Minibinder substitutions against a Phycisphaerales polymer-forming cytoskeletal protein

The target is a polymer-forming cytoskeletal protein from Phycisphaerales.

Target sequence: MGKQARYRQVQCYHCRSQVEVSPRAMTMTCPRCHKRLQLEDVVVKAAQGLTKLQTCGRILIEKKGSVRADLVEAHEGIEVLGAIRAKVLSGGPVLIGEKAKWHGDCRAPSVRIGDGAKIEGGYFEIASFEQGQAMGLSELPGVFLTEDRTNTFGEDPSPA

Starting binder: DKSYEFFLKDDKLVATRKIPKKNIETIKIIYVKKGKIYDIYYVKIKIKNGNILRFRYAVEVKQ

Folding the sequences together gives this model.
């Protein structure tokens, strides 16, 4: 039995280059931009205030956890049982629990929202991880409806 | 146990489970931004519990 194809590909969330990683690696230094990458899943069990929370894996925000950040990014999915206020990028499903509180724009291939969740603002942009990477999402419109939006994916809606 | 899961199928926003219609008030396309490569659809879903869910997604323009 060979060990070919045991390495996996991840995207560096700093420079967006594709990087091969050992299947057992927990962190690494991106060979292109020389910044550290978190490869393990992240569990948030308490209140966190961060500029960015990023991993190539999954993020779980437990019931007593909360995150306030400019950006929360996970490449394999995000589950929120507690609270989040951030722009959210997910390469996998976003799961919002029935007692969760959510505020912010989100891009994910799918979103599951529990019936009791409190969605306080933001747009859910539905795009597959492959579609998002292939498009660069730079082709998204620069115009958003502005009624009660916060943390939008959007550039200024200047006409092109 | 009640949840709503949203994803794209055939260039449309859909749910994966039966959604009790009693819990969904309206589903409305509120804006479409036309583009050269993609049209961007904006959708608002009002839930009877008071939540307003806002979605957007890109659909490739077929020429």
């Amino acid at each position: 039995m060979g060990k070919q194809a045991r390495y996996r590909q991840v995207q560096c969330y700093h420079c967006r280059s594709q990087v091969e990683v050992s299947p057992r690696a927990m962190t690494m230094t991106c060979p292109r931009c020389h910044k550290r990458l978190q490869l393990e899943d992240v569990v948030v069990k308490a209140a966190q205030g961060l500029t960015k929370l990023q991993t190539c894996g999954r993020i779980l925000i437990e019931k007593k956890g909360s995150v306030r950040a400019d950006l929360v990014e996970a490449h394999e999915g995000i589950e929120v049982l507690g609270a989040i206020r951030a722009k959210v990028l997910s390469g996998g499903p976003v799961l919002i629990g029935e007692k969760a509180k959510w505020h912010g724009d989100c891009r994910a291939p799918s979103v599951r929202i529990g019936d009791g969740a409190k969605i306080e603002g933001g747009y859910f942009e539905i795009a597959s991880f492959e579609q998002g990477q292939a498009m660069g999402l730079s082709e998204l419109p620069g115009v958003f409806l502005t009624e009660d939006r916060t943390n939008t994916f959007g550039e200024d809606p200047s006409p092109a | 146990d009640k949840s709503y899961e949203f994803f794209l199928k055939d260039d449309k926003l859909v749910a994966t489970r039966k959604i009790p219609k009693k819990n969904i008030e309206t589903i409305k396309i509120i804006y479409v931004k036309k583009g050269k490569i993609y049209d961007i659809y904006y959708v608002k879903i009002k839930i009877k519990n008071g939540n307003i869910l806002r979605f957007r997604y890109a659909v490739e323009v077929k020429q």

All structures and binding outcomes here are computed predictions, not measurements.

Round 1 makes S3E and L8W in the first strand of the starting binder, where Ser3 rests against target Arg112 and Leu8 against target Ile126. With these introduced, predicted affinity falls, so the starting design remains the reference, the best so far and the base for the next round. Glu3 forms a salt bridge with Arg112, but Trp8 leaves Ile126 for target Gln131 and the pose shifts. The indole may be too bulky for the leucine's site.

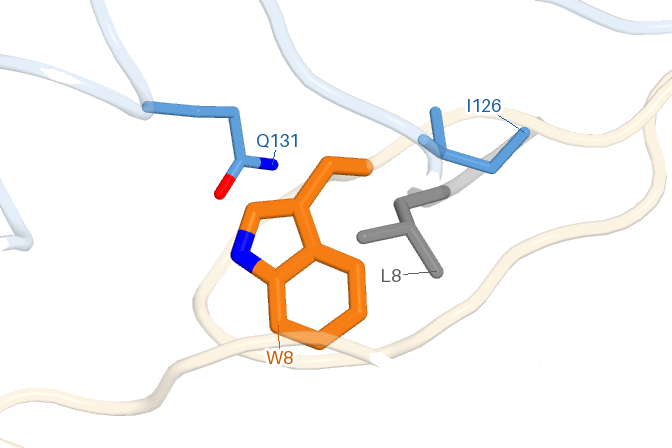
L8W with target Ile126 and Gln131; close-ups show the old side chain in gray, the new in orange and target residues in blue. Only one of the repeated predictions is pictured each time, with dashes for its possible hydrogen bonds; a bond that most other predictions lack is treated as absent in the text.

Round 2 makes I27K and I47L. Binder Ile27, in strand 3, has no lasting target contact, and Ile47, in strand 4, grazes target Asp115. With both in place, the binder is predicted to outbind the reference, and both carry forward. Neither new residue holds the target, though binder Glu5 gains a hydrogen bond to target Ser110 and binder Tyr4 loses contacts with Asp115. These changes do not clearly explain the gain.

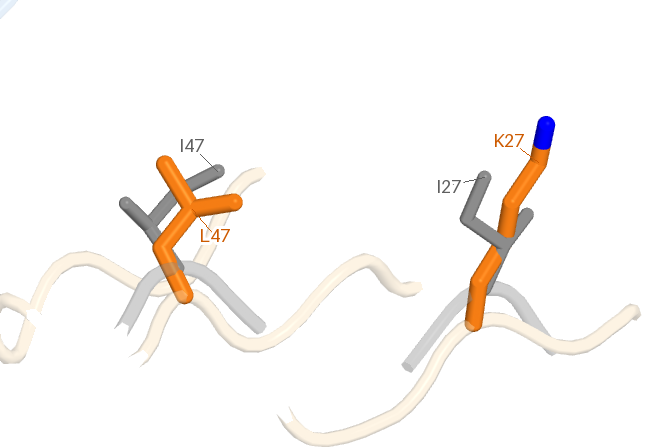
I27K and I47L, with no target residue near enough to draw.

Round 3 tries K2E and N51H. Binder Lys2, in a loop, pairs its backbone with target Asp115, while Asn51, in strand 5, hydrogen-bonds to the backbone of target Ala117 and Ile119. This variant roughly matches the reference in modelled binding and is not kept. Glu2 adds a backbone hydrogen bond to target Glu98, while His51 holds only Ala117, so gains and losses may cancel.

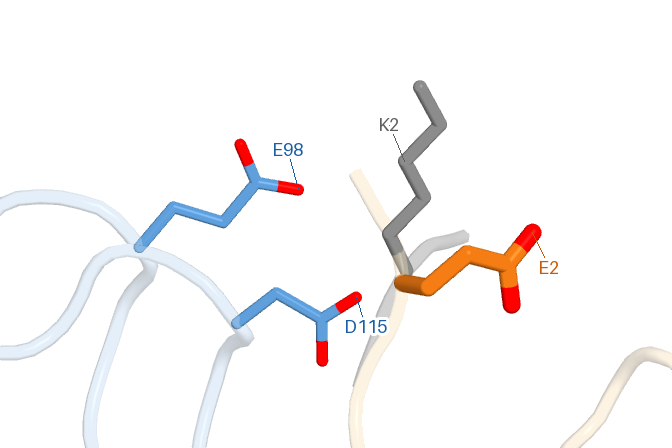
K2E with target Glu98 and Asp115.

Round 4 pairs K2R, at that same loop position, with F55V in strand 5, where binder Phe55 lies against target Phe124 and Ile126. When these are applied, binding is expected to weaken. Arg2 keeps the backbone bond and leans on target Asp115, but Val55 no longer reaches Ile126. The smaller side chain probably leaves this hydrophobic patch underfilled.

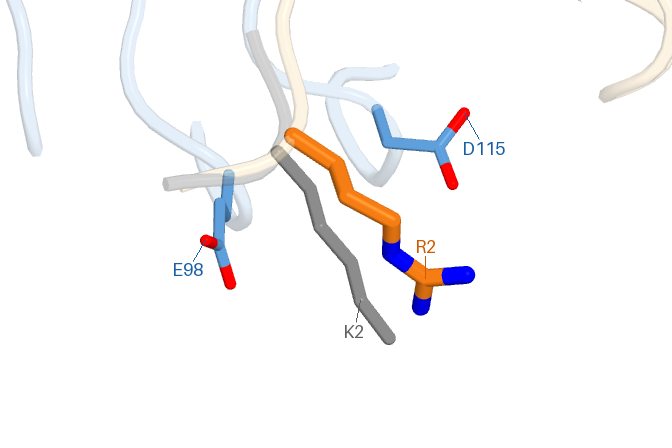
K2R with target Glu98 and Asp115.

Round 5 makes D1E and R56Y. Binder Asp1 sits near the like charge of target Glu98, and Arg56, in strand 5, forms a salt bridge with target Glu125. Predicted affinity holds about steady, and the reference stays. Glu1 has no stable contact. Tyr56 trades the salt bridge for packing against target Tyr123 and Pro157 and keeps its backbone bonds to target Phe124 and Ile126, which may matter more than charge.

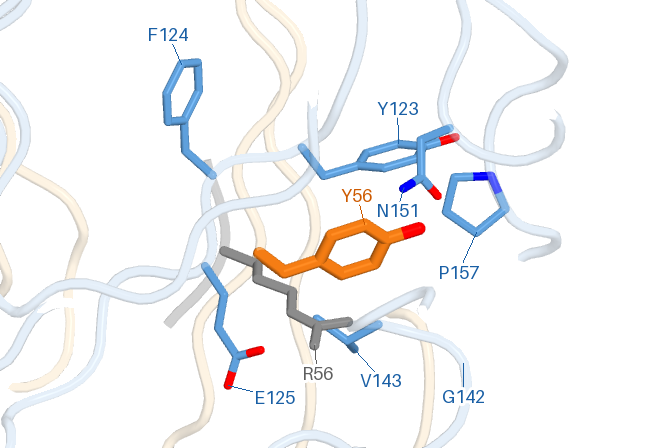
R56Y with target residues including Tyr123, Phe124, Glu125 and Pro157.

Round 6 makes L53E and F55L in strand 5. Binder Leu53 covers target Ile113 and Ile119, while Phe55 covers target Phe124 and Ile126. With these in place, the binder is predicted to fall far short of the reference. It cannot be reliably placed on the target, so its contacts are unknown. Burying a carboxylate while shrinking its neighbour plausibly disrupts the hydrophobic centre of the interface.

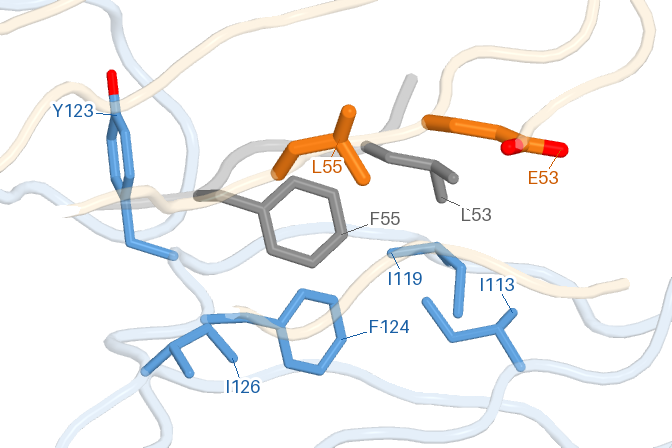
L53E and F55L with target Ile113, Ile119, Tyr123, Phe124 and Ile126.

Round 7 tries D1G and A15S. Binder Asp1 is still close to target Glu98, and Ala15, in strand 2, has no regular target partner. This variant outperforms the reference in computed binding and replaces it. Gly1 hydrogen-bonds to Glu98 through its backbone, while Ser15 stays off the interface. Relief of charge repulsion is a likely reason, though neither substitution is tested alone.

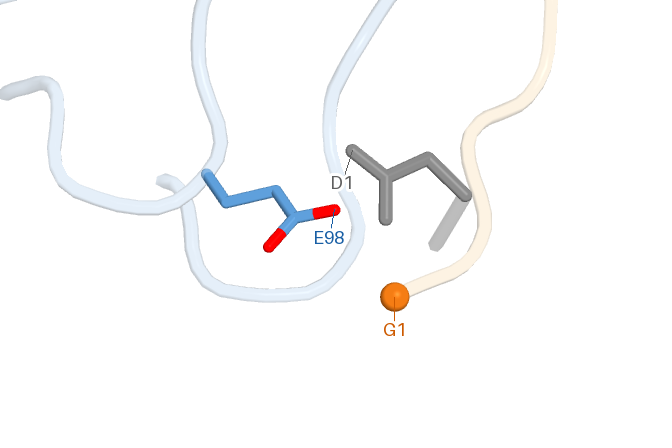
D1G with target Glu98.

Round 8 makes I30E and N49S. Binder Ile30, in strand 3, brushes target Pro157, and loop residue Asn49 brushes target Asp115. With these applied, binding is expected to weaken. Glu30 only skims target Phe153, Ser49 has no settled contact, and the salt bridge from binder Arg54 to target Asp156 disappears. An added negative charge may sit poorly beside the target's acidic tail.

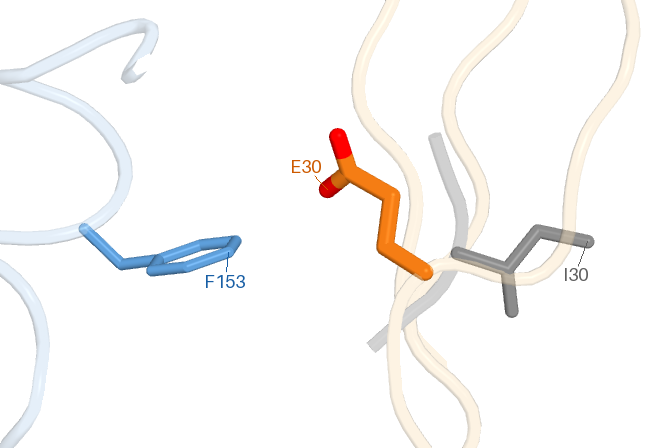
I30E with target Phe153.

Round 9 combines L8Y and N51H, altering the binder's contact with target Ile126 and its hydrogen bonds to target Ala117 and Ile119. Modelled affinity falls. The pose shifts, Tyr8 makes only glancing contacts, and His51 again lets go of Ile119. Since N51H is part of a neutral pair in round 3, the larger ring at position 8 is the likelier cause.

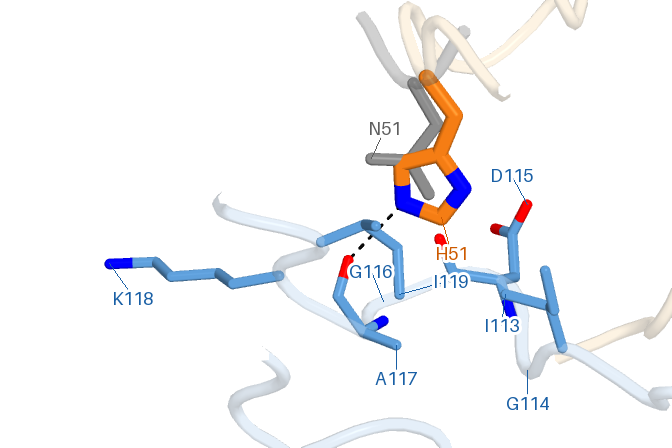
N51H with the target stretch from Ile113 to Ile119.

Round 10 tries Y42I in strand 4 and R54Y in strand 5. Binder Tyr42 and Arg54 both lie against target Tyr123; Tyr42 also meets target Pro157, and Arg54 pairs with target Asp156. The binder is predicted to underperform the reference. Ile42 keeps only Pro157, and Tyr54 keeps Tyr123 but has no salt bridge. Either lost aromatic packing or lost charge pairing could be responsible.

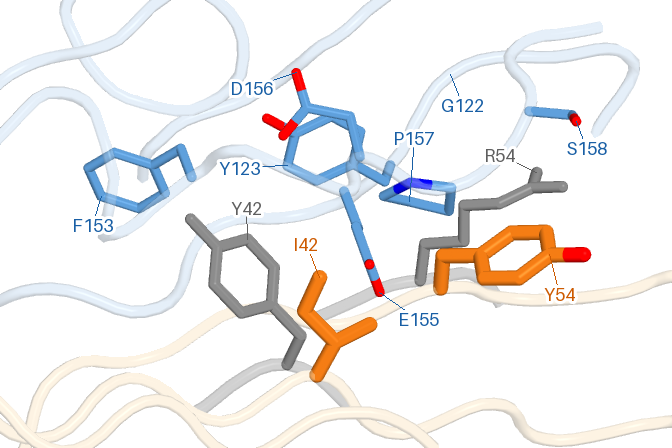
Y42I and R54Y with target residues including Tyr123, Asp156 and Pro157.

Round 11 makes L8W and Y38F. Binder Leu8 touches target Ile126, and Tyr38, in strand 4, touches target Met135. This variant trails the reference by a wide margin in predicted binding. Trp8 moves to target Ala127 and Ser128, and Phe38 loses its hold on Met135. Giving up both nonpolar contacts probably contributes.

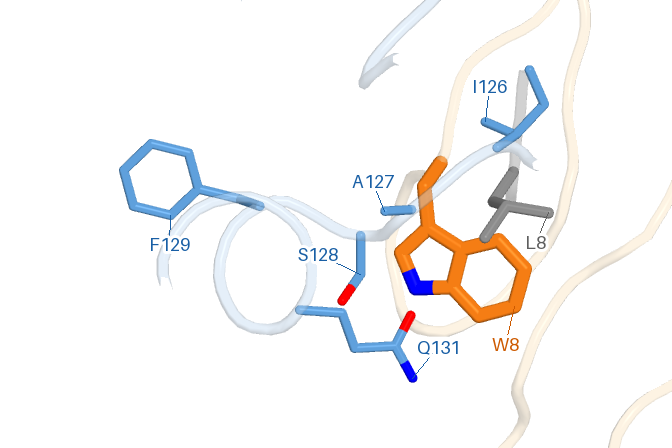
L8W with target Ile126, Ala127, Ser128, Phe129 and Gln131.

Round 12 pairs Y42F with L53E, where the binder meets target Tyr123 and Pro157, and target Ile113 and Ile119, respectively. When these are applied, binding is expected to weaken. Phe42 retains only Tyr123, Glu53 retains only Ile119, and binder Asn51 loses its bonds to the target backbone. As in round 6, a charge seems ill suited to the isoleucine patch.

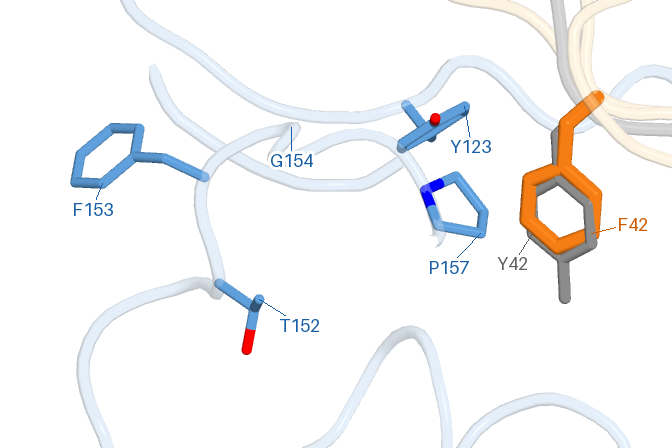
Y42F with target residues including Tyr123, Phe153 and Pro157.

Round 13 makes S3Y and F6I in strand 1. Binder Ser3 touches target Arg112, while Phe6 pairs its backbone with target Val111 and rests on target Ile113. Computed affinity falls sharply. Tyr3 still meets Arg112, and Ile6 keeps the backbone bond but loses Ile113. The missing ring may leave a gap, although the tyrosine could share the blame.

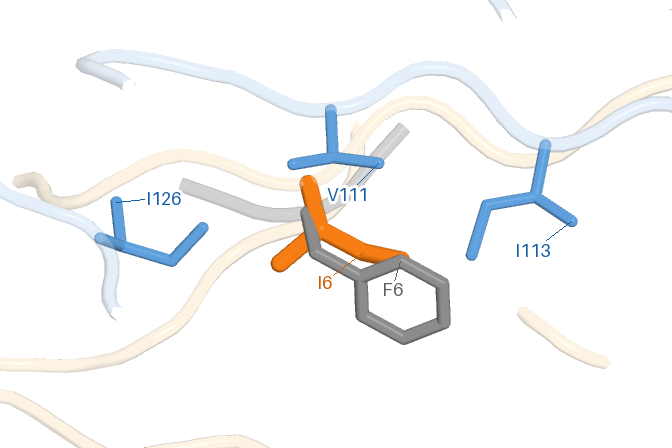
F6I with target Val111, Ile113 and Ile126.

Round 14 tries N51D and F55R. Binder Asn51 bonds to the backbone of target Ala117 and Ile119, and Phe55 covers target Phe124 and Ile126. With these in place, the binder is predicted to do far worse than the reference, and no trustworthy pose emerges. Aspartate lacks asparagine's side-chain hydrogen bond donor, and arginine brings charge to a nonpolar patch; either could be costly.

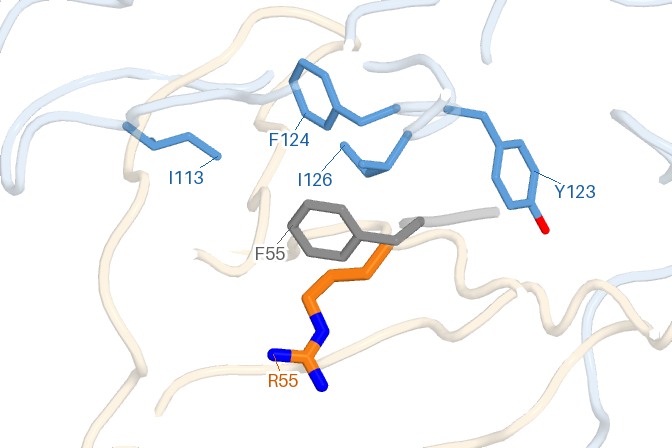
F55R with target Ile113, Tyr123, Phe124 and Ile126.

Round 15 makes K2F and L8I, at the binder's backbone link to target Asp115 and its contact with target Ile126. This variant underperforms the reference in modelled binding. Phe2 and Ile8 keep those same partners, so the contacts leave the loss unexplained.

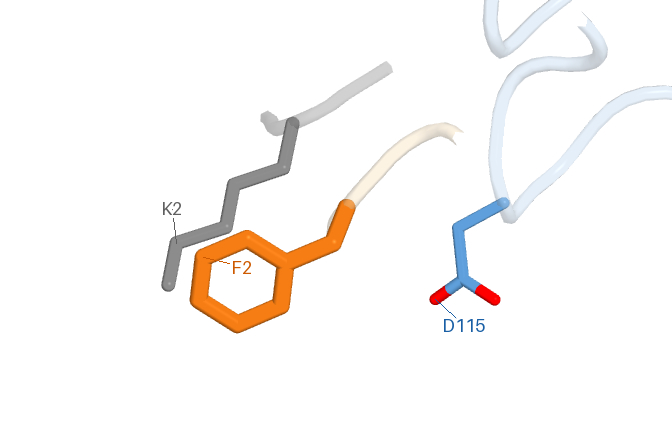
K2F with target Asp115.

Round 16 tries Y31N and Y57V. Binder Tyr31, in strand 3, lies on target Pro157, and Tyr57, in strand 5, grazes target Ile126. With these applied, binding is expected to weaken. Asn31 has no lasting contact, while Val57 still grazes Ile126. Removing the rings may cost packing against the target or within the binder.

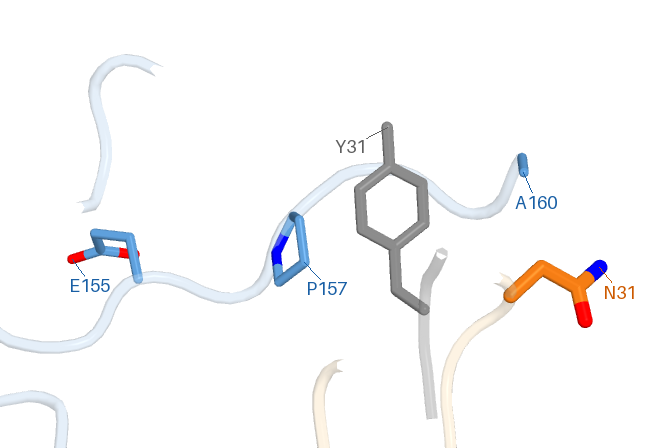
Y31N with target Glu155, Pro157 and Ala160.

Round 17 makes L13E and F55H. Binder Leu13, in strand 2, lightly touches target Ile126, which binder Phe55 covers along with target Phe124. Predicted affinity drops steeply, and the complex is too uncertain to assign contacts. Both substitutions bring polar groups toward Ile126, where burying them is probably unfavorable.

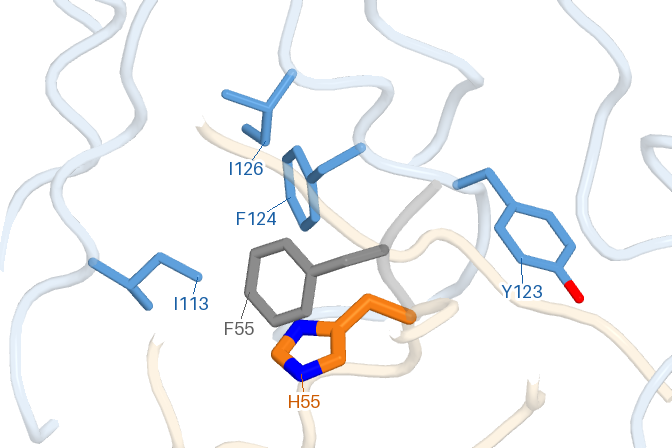
F55H with target Ile113, Tyr123, Phe124 and Ile126.

Round 18 makes L53I and Y57W. Binder Leu53 sits on target Ile113 and Ile119, and Tyr57 just reaches target Ile126. With both in place, the binder is predicted to outbind the reference and takes its place. Ile53 keeps both isoleucines and adds target Phe124, while Trp57 remains peripheral. The pose shifts, binder Arg17 forms a salt bridge with target Asp115, and binder Tyr31 moves from target Pro157 to Met135, though binder Phe6 comes off Ile113. A better hydrophobic fit at position 53 is plausible, but its effect cannot be separated from the tryptophan's.

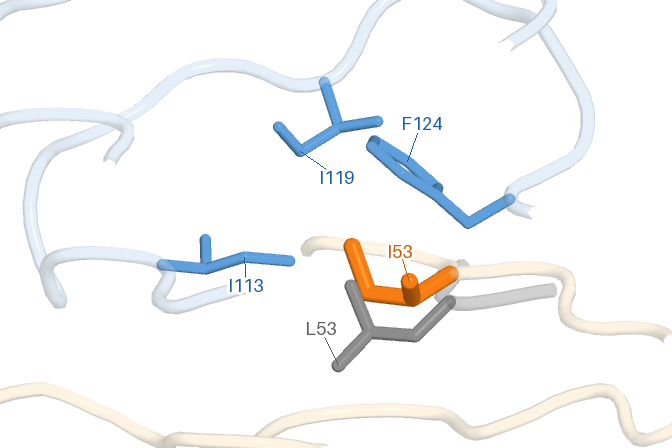
L53I with target Ile113, Ile119 and Phe124.

The round 18 design is the best overall. It carries D1G, A15S, I27K, I47L, L53I and Y57W, has a confidently modelled interface, and is predicted to bind far better than the start.

Final binder: GKSYEFFLKDDKLVSTRKIPKKNIETKKIIYVKKGKIYDIYYVKIKLKNGNIIRFRWAVEVKQ

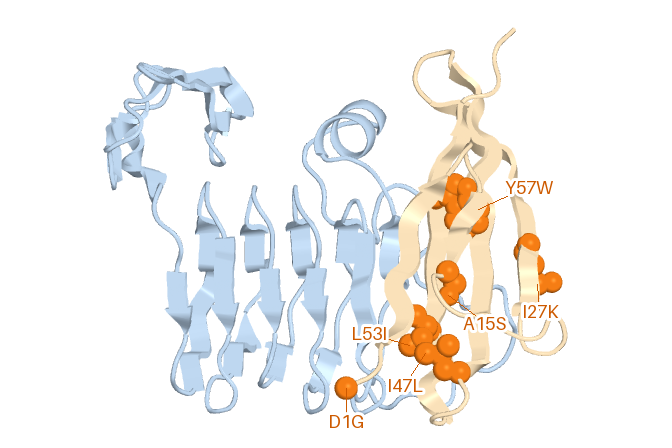
The final complex, with the target pale blue, the binder pale orange and side chains that differ from the start as orange spheres.

The predictions favor a binder that pairs backbones with two target strands: binder Tyr4 and Phe6 with target Ile113 and Val111, and binder Arg54 and Arg56 with target Phe124 and Ile126. Because substitutions come in pairs, individual side-chain preferences are inferences. The centre appears to need nonpolar groups of particular shape, with phenylalanine at binder positions 6 and 55, leucine at 8, and isoleucine or leucine at 53. Around it, the models favor binder Asn51 for bonding to the target's loop backbone, Tyr42 and Arg54 against target Tyr123, Tyr31 and Tyr38 against target Met135, an aromatic residue at 57, and no acidic side chain at position 1. Position 56 appears to accept tyrosine as well as arginine.

The predictions disfavor large rings at binder position 8, a negative charge at 53, and above all a smaller or polar replacement for Phe55, which accompanies weaker modelled binding every time it is tried.